# Side-chain recognition between a minibinder and a DUF309 protein

The target is a DUF309 domain-containing protein from Paracoccaceae.

Target sequence: MSPSPACWASYGEVLAREYSDTGYWRSHRLLTDAYCGQHSIGEDRRARQSLWIHMAALILHFEDGAGNETIVDFLRRAAKSRHGFDWLEMPEASLSVRLDEVHAAPDAAAHHAAVAQYARAVFDAWAVHHAAFRGLIEEVGA

Starting binder sequence: MTEEERAMLEFMIDDMKFMAREFKRRYKKASKSGDPEDRKVLKKMESEFKKLAKRFRKMIKRFEAYDEV

The predicted pose of the binder on its target:
């Protein structure tokens, strides 16, 4: 499912919770990484770069167990790298992953659990490209 | 404030700025494509992010005051 105006509105409501309450902060990066995997914004270099570095961040999170400090540092360095960020076709599985449970979460604990499940689903949907994203990680150094 | 919290705060500030720019970019595209419903939703989202930025700046001030006590 491609991003729709309604999907953007739901994401905005989730962000409003995170930006208004420090108890929600720790999942914000993970949510952002995963959302980029569903909502590629074009084929220009900026859009391709955003997709690549955030999908690589999911690998660092789920496979390497990296924390926010490490991943944020990686994102900044990867954004400045000379990597080509080739265009990648969005997997059909990623289109079917839904933000609904994150949006419906009634408190911070439920939010964090829902974000983890949402991000895992997006991570799994992009499995066909995990080797490429790992290559970016190796090129930049995490 | 811990280093993890500081890193997350900086990320959230940068992400808010990125999202605001992204909504403006998409609005300009929608204006050229002629789909008025998409333009309405994107304009509304930009407005909501401005409101969000105000709330976030208030929360940062309170968070910084707490951290310095």
């Amino acid at each position: 499912m491609s991003p729709s105006p309604a999907c953007w509105a739901s994401y905005g409501e989730v962000l409003a919770r995170e930006y208004s309450d420090t108890g929600y902060w720790r999942s914000h990066r993970l949510l952002t990484d995963a959302y980029c995997g569903q909502h590629s914004i074009g084929e220009d270099r900026r859009a391709r770069q955003s997709l690549w570095i955030h999908m690589a961040a999911l690998i660092l999170h789920f496979e390497d167990g990296a924390g926010n400090e490490t991943i944020v540092d990686f994102l900044r360095r990867a954004a400045k790298s000379r990597h080509g960020f080739d265009w990648l076709e969005m997997p059909e599985a990623s289109l079917s992953v839904r933000l609904d449970e994150v949006h419906a979460a009634p408190d911070a604990a439920a939010h964090h659990a829902a974000v983890a499940q949402y991000a895992r689903a997006v991570f799994d949907a992009w499995a066909v490209h995990h080797a490429a994203f790992r290559g970016l990680i190796e090129e930049v150094g995490a | 404030m811990t280093e993890e919290e500081r890193a997350m705060l900086e990320f959230m500030i940068d992400d808010m700025k990125f999202m605001a720019r992204e909504f403006k970019r998409r609005y300009k595209k929608a204006s050229k494509s002629g789909d008025p419903e998409d333009r309405k939703v994107l304009k509304k989202m930009e407005s909501e992010f401005k409101k969000l930025a105000k709330r976030f700046r208030k929360m940062i001030k309170r968070f910084e005051a707490y951290d310095e006590v």

All structures and binding effects described here are computed, and none has been measured.

## Around the target's His28 and Trp25

In the model, Asp15→Asn appears to boost binding. On the binder's first helix, Asp15 hydrogen-bonds to the target's His28 and Thr32. Asn keeps these bonds and also packs against His28, so a neutral amide may be easier to bury here than a carboxylate. This design becomes the parent sequence, the baseline for further swaps.

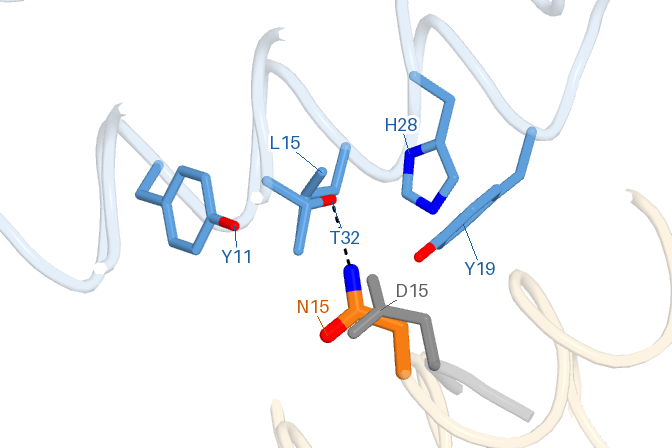
Asp15→Asn near the target's His28 and Thr32, with the old side chain gray, the new one orange and target residues blue. In every panel, a dashed line is a polar contact in that particular model; the text counts only contacts that most of the models share.

Met12→Leu is predicted to be highly unfavorable for binding. The first-helix Met12 lies against the target's Tyr19, Trp25 and His28, and with Leu no reliable binding arrangement emerges. A branched side chain may fit poorly among these rings. The parent sequence stays.

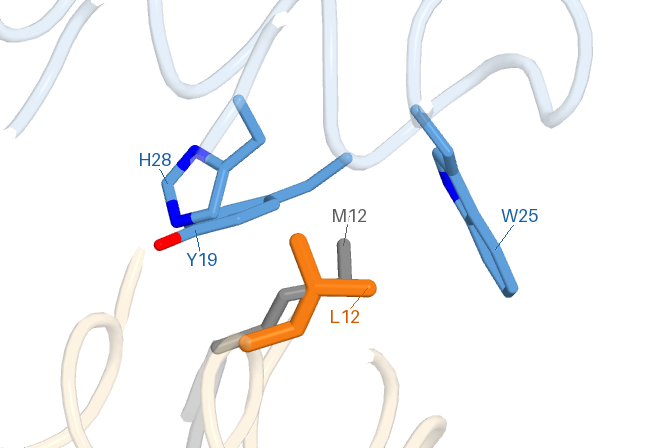
Met12→Leu with the target's Tyr19, Trp25 and His28.

Met59→Lys appears detrimental to predicted binding and is dropped. Met59, on the second helix, only grazes the target's Trp25, and Lys makes no lasting contact. So small a loss hardly explains the result.

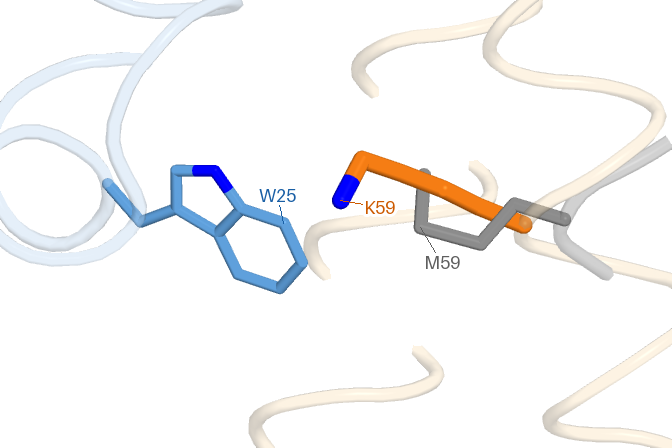
Met59→Lys beside the target's Trp25.

## Across the two binder helices

Relative to the parent sequence, Phe18→Leu reduces modelled binding. The first-helix ring rests on the target's Ile41, whereas the smaller Leu finds no steady partner, suggesting that reach matters. A new hydrogen bond from binder Arg26 to target Ser2 does not make up the difference, and Phe stays.

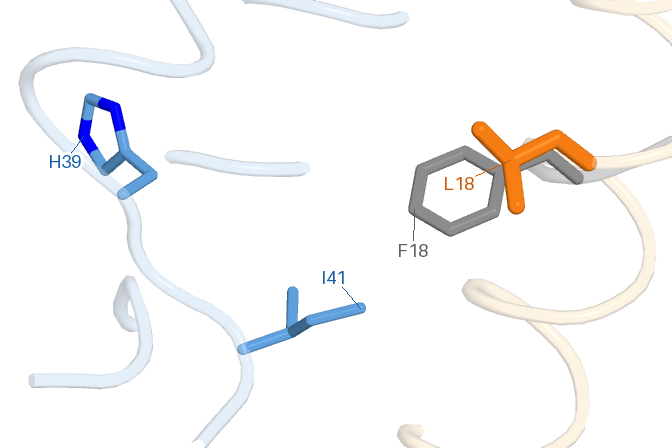
Phe18→Leu near the target's His39 and Ile41.

By computation, Phe11→Val appears to compromise binding severely. Phe11 extends from the first helix to the target's His28, Arg29, Thr32, Val72 and Leu75. Val loses Thr32 and Leu75, probably leaving this pocket underfilled. The swap is discarded despite a new salt bridge from binder Glu10 to target Arg76.

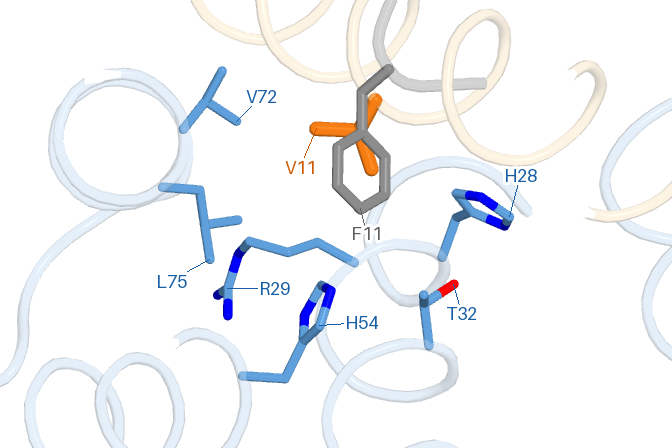
Phe11→Val among the target's His28, Arg29, Thr32, Val72 and Leu75.

Together, Met12→Gly and Met45→Leu are roughly neutral for predicted binding. The binder shifts on the target: Gly12 only brushes target Trp25 and His28, and second-helix Leu45 trades packing on target Ala9, Gly12 and Glu13 for a faint touch on Pro5. Binder Asn15 loses its hold on target His28, while binder Met8 gains target Trp25. The rearrangement may offset the losses, but neither swap can be judged alone, and neither is kept.

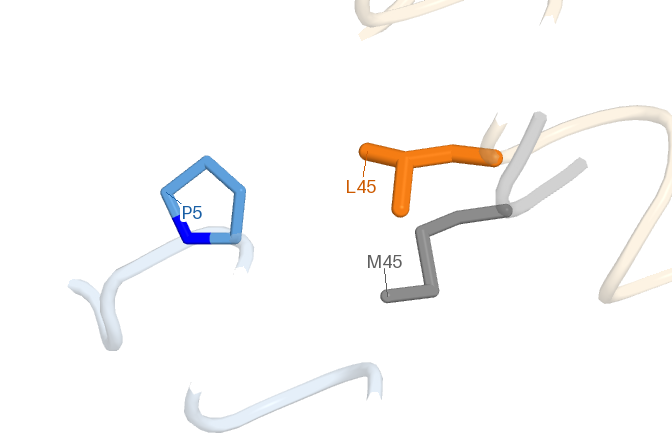
Met45→Leu near the target's Pro5, with the old binder laid onto the new pose.

Ala7→Ser appears harmful to modelled binding. This first-helix Ala lightly touches the target's Val72, and Ser brushes both Val72 and Arg76. These contacts explain little, though Ser is generally less suited to a helix. Ala remains.

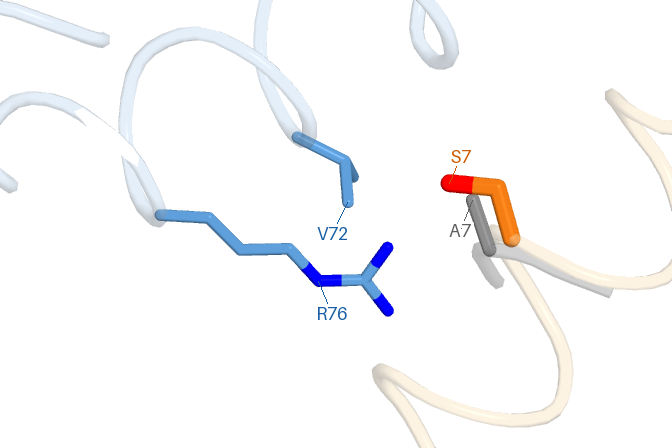
Ala7→Ser near the target's Val72 and Arg76.

The Asn15→Thr design binds far more weakly than the parent sequence in the prediction. Thr keeps the hydrogen bond and packing with the target's His28 but loses the bond to Thr32. Asp and Asn both bridge these residues, which the shorter, β-branched Thr seems unable to do. Asn is retained.

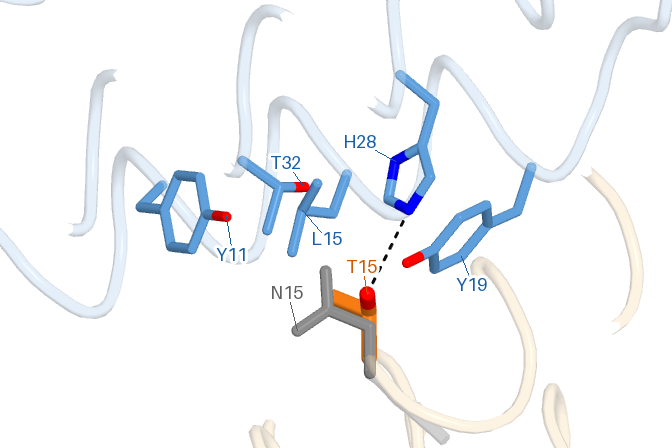
Asn15→Thr with the target's His28 and Thr32.

In the model, Met45→Asn appears to weaken binding. Met45 stretches from the second helix over the target's Ala9, Gly12 and Glu13, while Asn scarcely reaches Ala9. A short polar group probably covers this shallow surface poorly, and the swap is set aside.

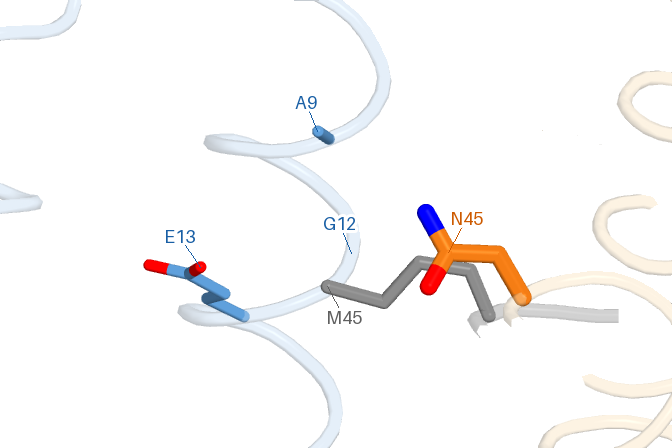
Met45→Asn opposite the target's Ala9, Gly12 and Glu13.

## The target's Tyr19 patch and the second helix

The second-helix pair Asp38→Met and Phe56→Glu is predicted to be very unfavorable, and is dropped. Binder Asp38 lies against target Pro5, and binder Phe56 against target Tyr19 and Trp25. With both swapped, the model finds no dependable complex. Placing a charge against aromatic rings is a plausible cause, but the two effects cannot be separated.

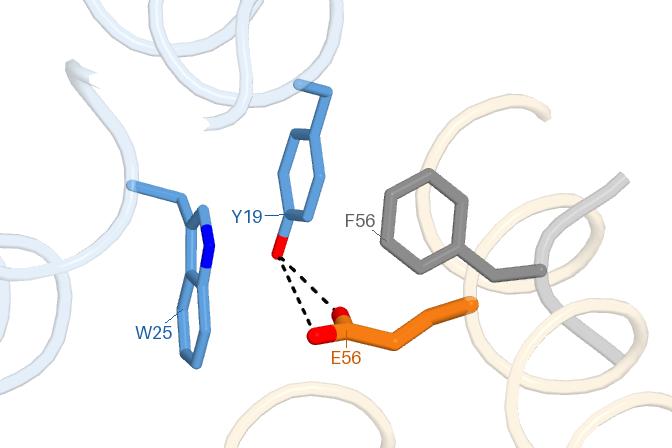
Phe56→Glu with the target's Tyr19 and Trp25.

Met16→Ala appears detrimental to computed binding. Both side chains pack from the first helix onto the target's Tyr19, and with Ala the binder backbone at positions 12 and 16 hydrogen-bonds to that tyrosine. These bonds apparently do not replace the larger nonpolar surface of Met, which stays.

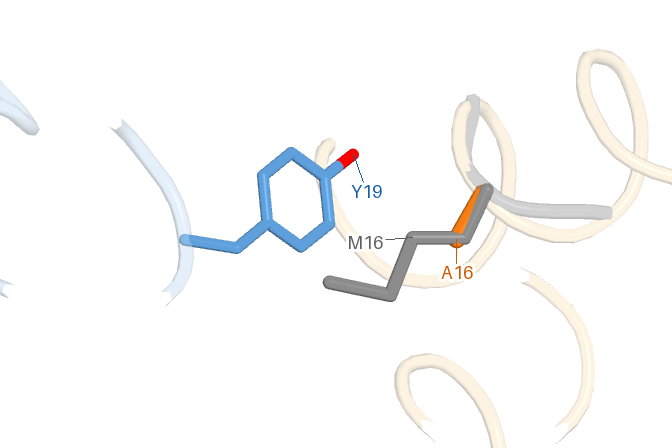
Met16→Ala beside the target's Tyr19.

Compared with the parent sequence, Leu42→Lys sharply reduces predicted binding and is not adopted. Either residue contacts the target's Pro5 from the second helix, but binder Phe49 loses target Tyr19 and binder Phe18 loses target Ile41. The charge may disturb packing beyond its own site.

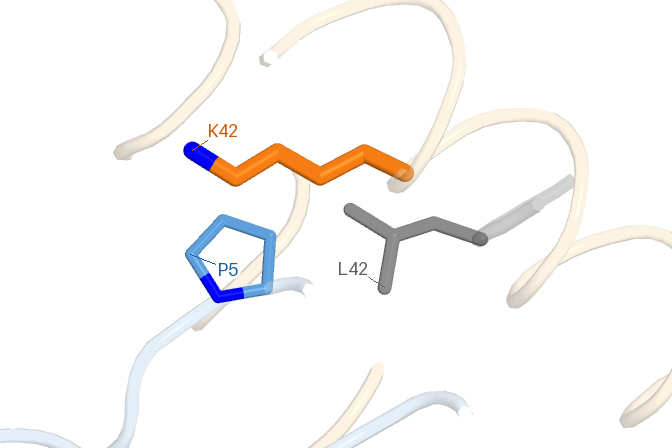
Leu42→Lys beside the target's Pro5.

In the model, Met59→Phe appears to compromise binding. Like Lys, Phe gives up the light touch on the target's Trp25 without finding another partner. Nonpolar character alone is apparently insufficient here, though the contacts leave the reason unclear. Met is kept.

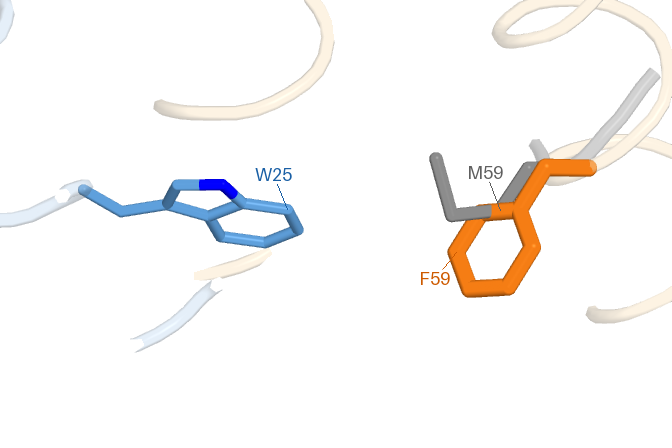
Met59→Phe near the target's Trp25.

## The ends of the interface

Asp38→Leu is favorable for predicted binding. Asp38 touches the target's Pro5, and Leu extends that contact to Ala6, while binder Phe18 gains target Trp8. A hydrocarbon side chain plausibly suits this nonpolar patch better than a carboxylate. Although binder Leu52 loses target Tyr19, this design becomes the parent sequence.

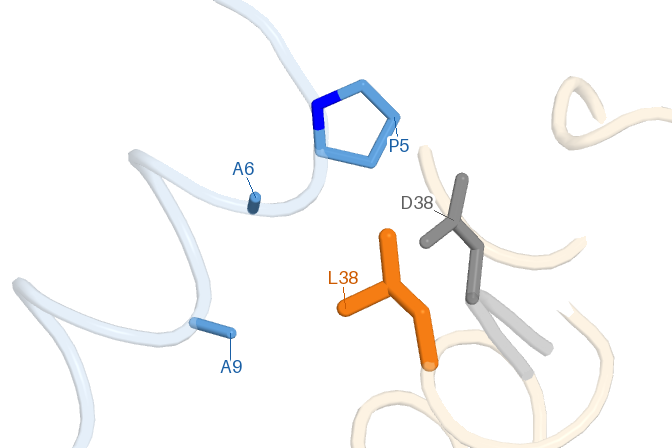
Asp38→Leu with the target's Pro5, Ala6 and Ala9.

Glu4→Asp appears detrimental to modelled binding and is left out. Near the start of the first helix, both residues pack against the target's Glu69 and bring a like charge close to it. Shortening the side chain leaves that repulsion in place, and the local contacts do not explain the decline.

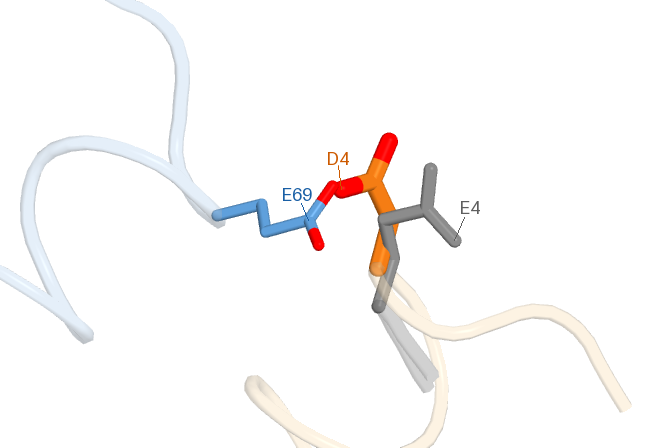
Glu4→Asp beside the target's Glu69.

Relative to the parent sequence, Arg26→Leu with Met45→Leu improves predicted binding. First-helix Arg26 packs on the target's Trp8, and Leu26 covers both Trp8 and Pro5. Leu45 keeps target Ala9 but gives up Gly12 and Glu13, while binder Leu52 regains target Tyr19. Better nonpolar coverage around Pro5 may contribute, although neither swap is tested alone. Both enter the parent sequence.

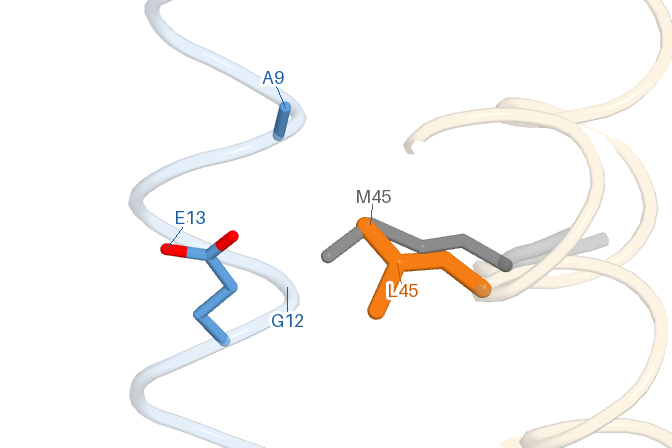
Met45→Leu opposite the target's Ala9, Gly12 and Glu13.

## Methionines of the first helix

On this updated parent sequence, Met16→Ala again appears to compromise modelled binding. Ala still touches the target's Tyr19, and the same backbone hydrogen bonds form. Binder Phe23 gains target Trp8 and Ala9, while binder Leu38 loses target Ala6. The repeated result suggests that Tyr19 is better served by the longer Met, which is retained.

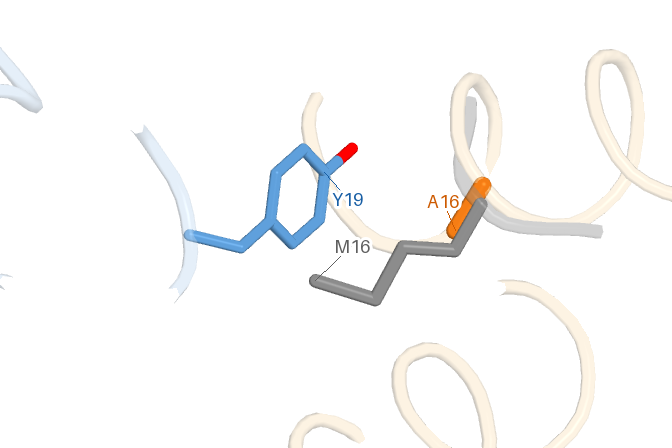
Met16→Ala and the target's Tyr19.

Met8→Leu is essentially neutral for predicted binding. Met8 packs on the target's Asn68, and Leu contacts Trp25 instead. One contact seems to stand in for the other, and the parent sequence is unchanged.

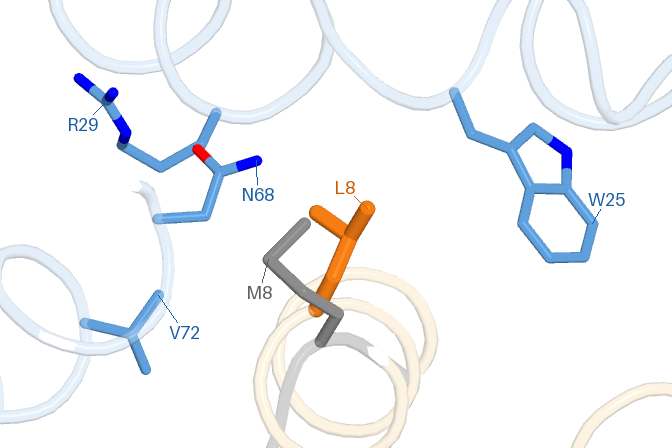
Met8→Leu near the target's Trp25 and Asn68.

Met19→Phe appears strongly detrimental to computed binding. Both side chains contact the target's Trp8, Tyr11 and Leu15, but with Phe, binder Phe18 loses target Trp8 and binder Leu38 loses target Ala6. The rigid ring may crowd a site to which Met can adapt. The swap is not carried forward.

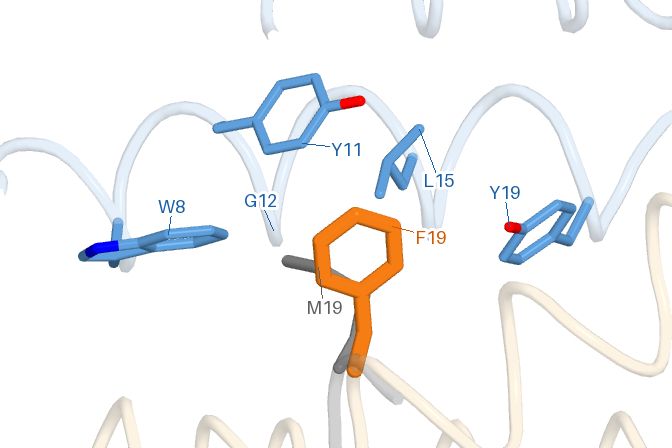
Met19→Phe among the target's Trp8, Tyr11 and Leu15.

## The whole interface

The best design carries Asp15→Asn, Arg26→Leu, Asp38→Leu and Met45→Leu. It is predicted to bind far better than the starting binder, and its interface is modelled with confidence.

Final binder sequence: MTEEERAMLEFMIDNMKFMAREFKRLYKKASKSGDPELRKVLKKLESEFKKLAKRFRKMIKRFEAYDEV

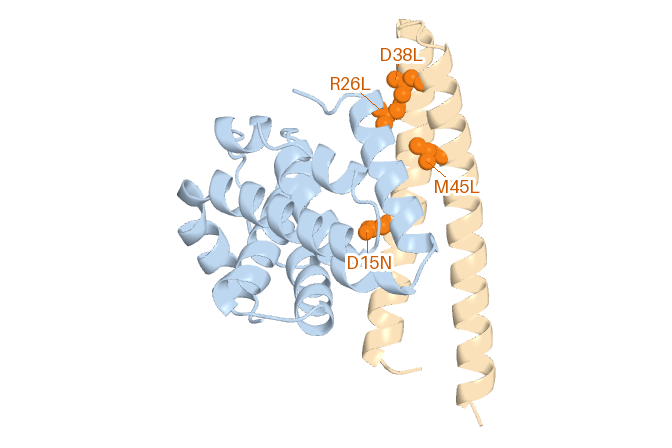
The final complex, with the target pale blue, the binder pale orange and side chains that differ from the start as orange spheres.

The predictions favor a largely nonpolar binding face around a neutral polar anchor. That anchor is binder Asn15, whose amide bridges target His28 and Thr32. Beside it, binder position 11 calls for a large side chain such as Phe to reach target Thr32 and Leu75. Flexible Met is preferred at binder position 19, against target Trp8, Tyr11 and Leu15, and at 16, against target Tyr19. At binder position 12, Met is far better than Leu, though Gly is tolerated in a shifted complex that also carries Leu45.

Around the target's Pro5, Ala6, Trp8 and Ala9, the models favor Leu at binder positions 38 and 42, and at 26 and 45 as a pair. Binder Phe18, Phe49, Leu52 and Phe56 complete the nonpolar face, while position 8 accepts Met or Leu. Binder Glu4, Ala7 and Met59 fare better than their tested replacements, for less evident reasons.

The predictions argue against shrinking binder residues 11, 16 or 18, placing Thr at 15 or Phe at 19, and putting charged or short polar groups on the nonpolar face, as with Lys42 or Asn45.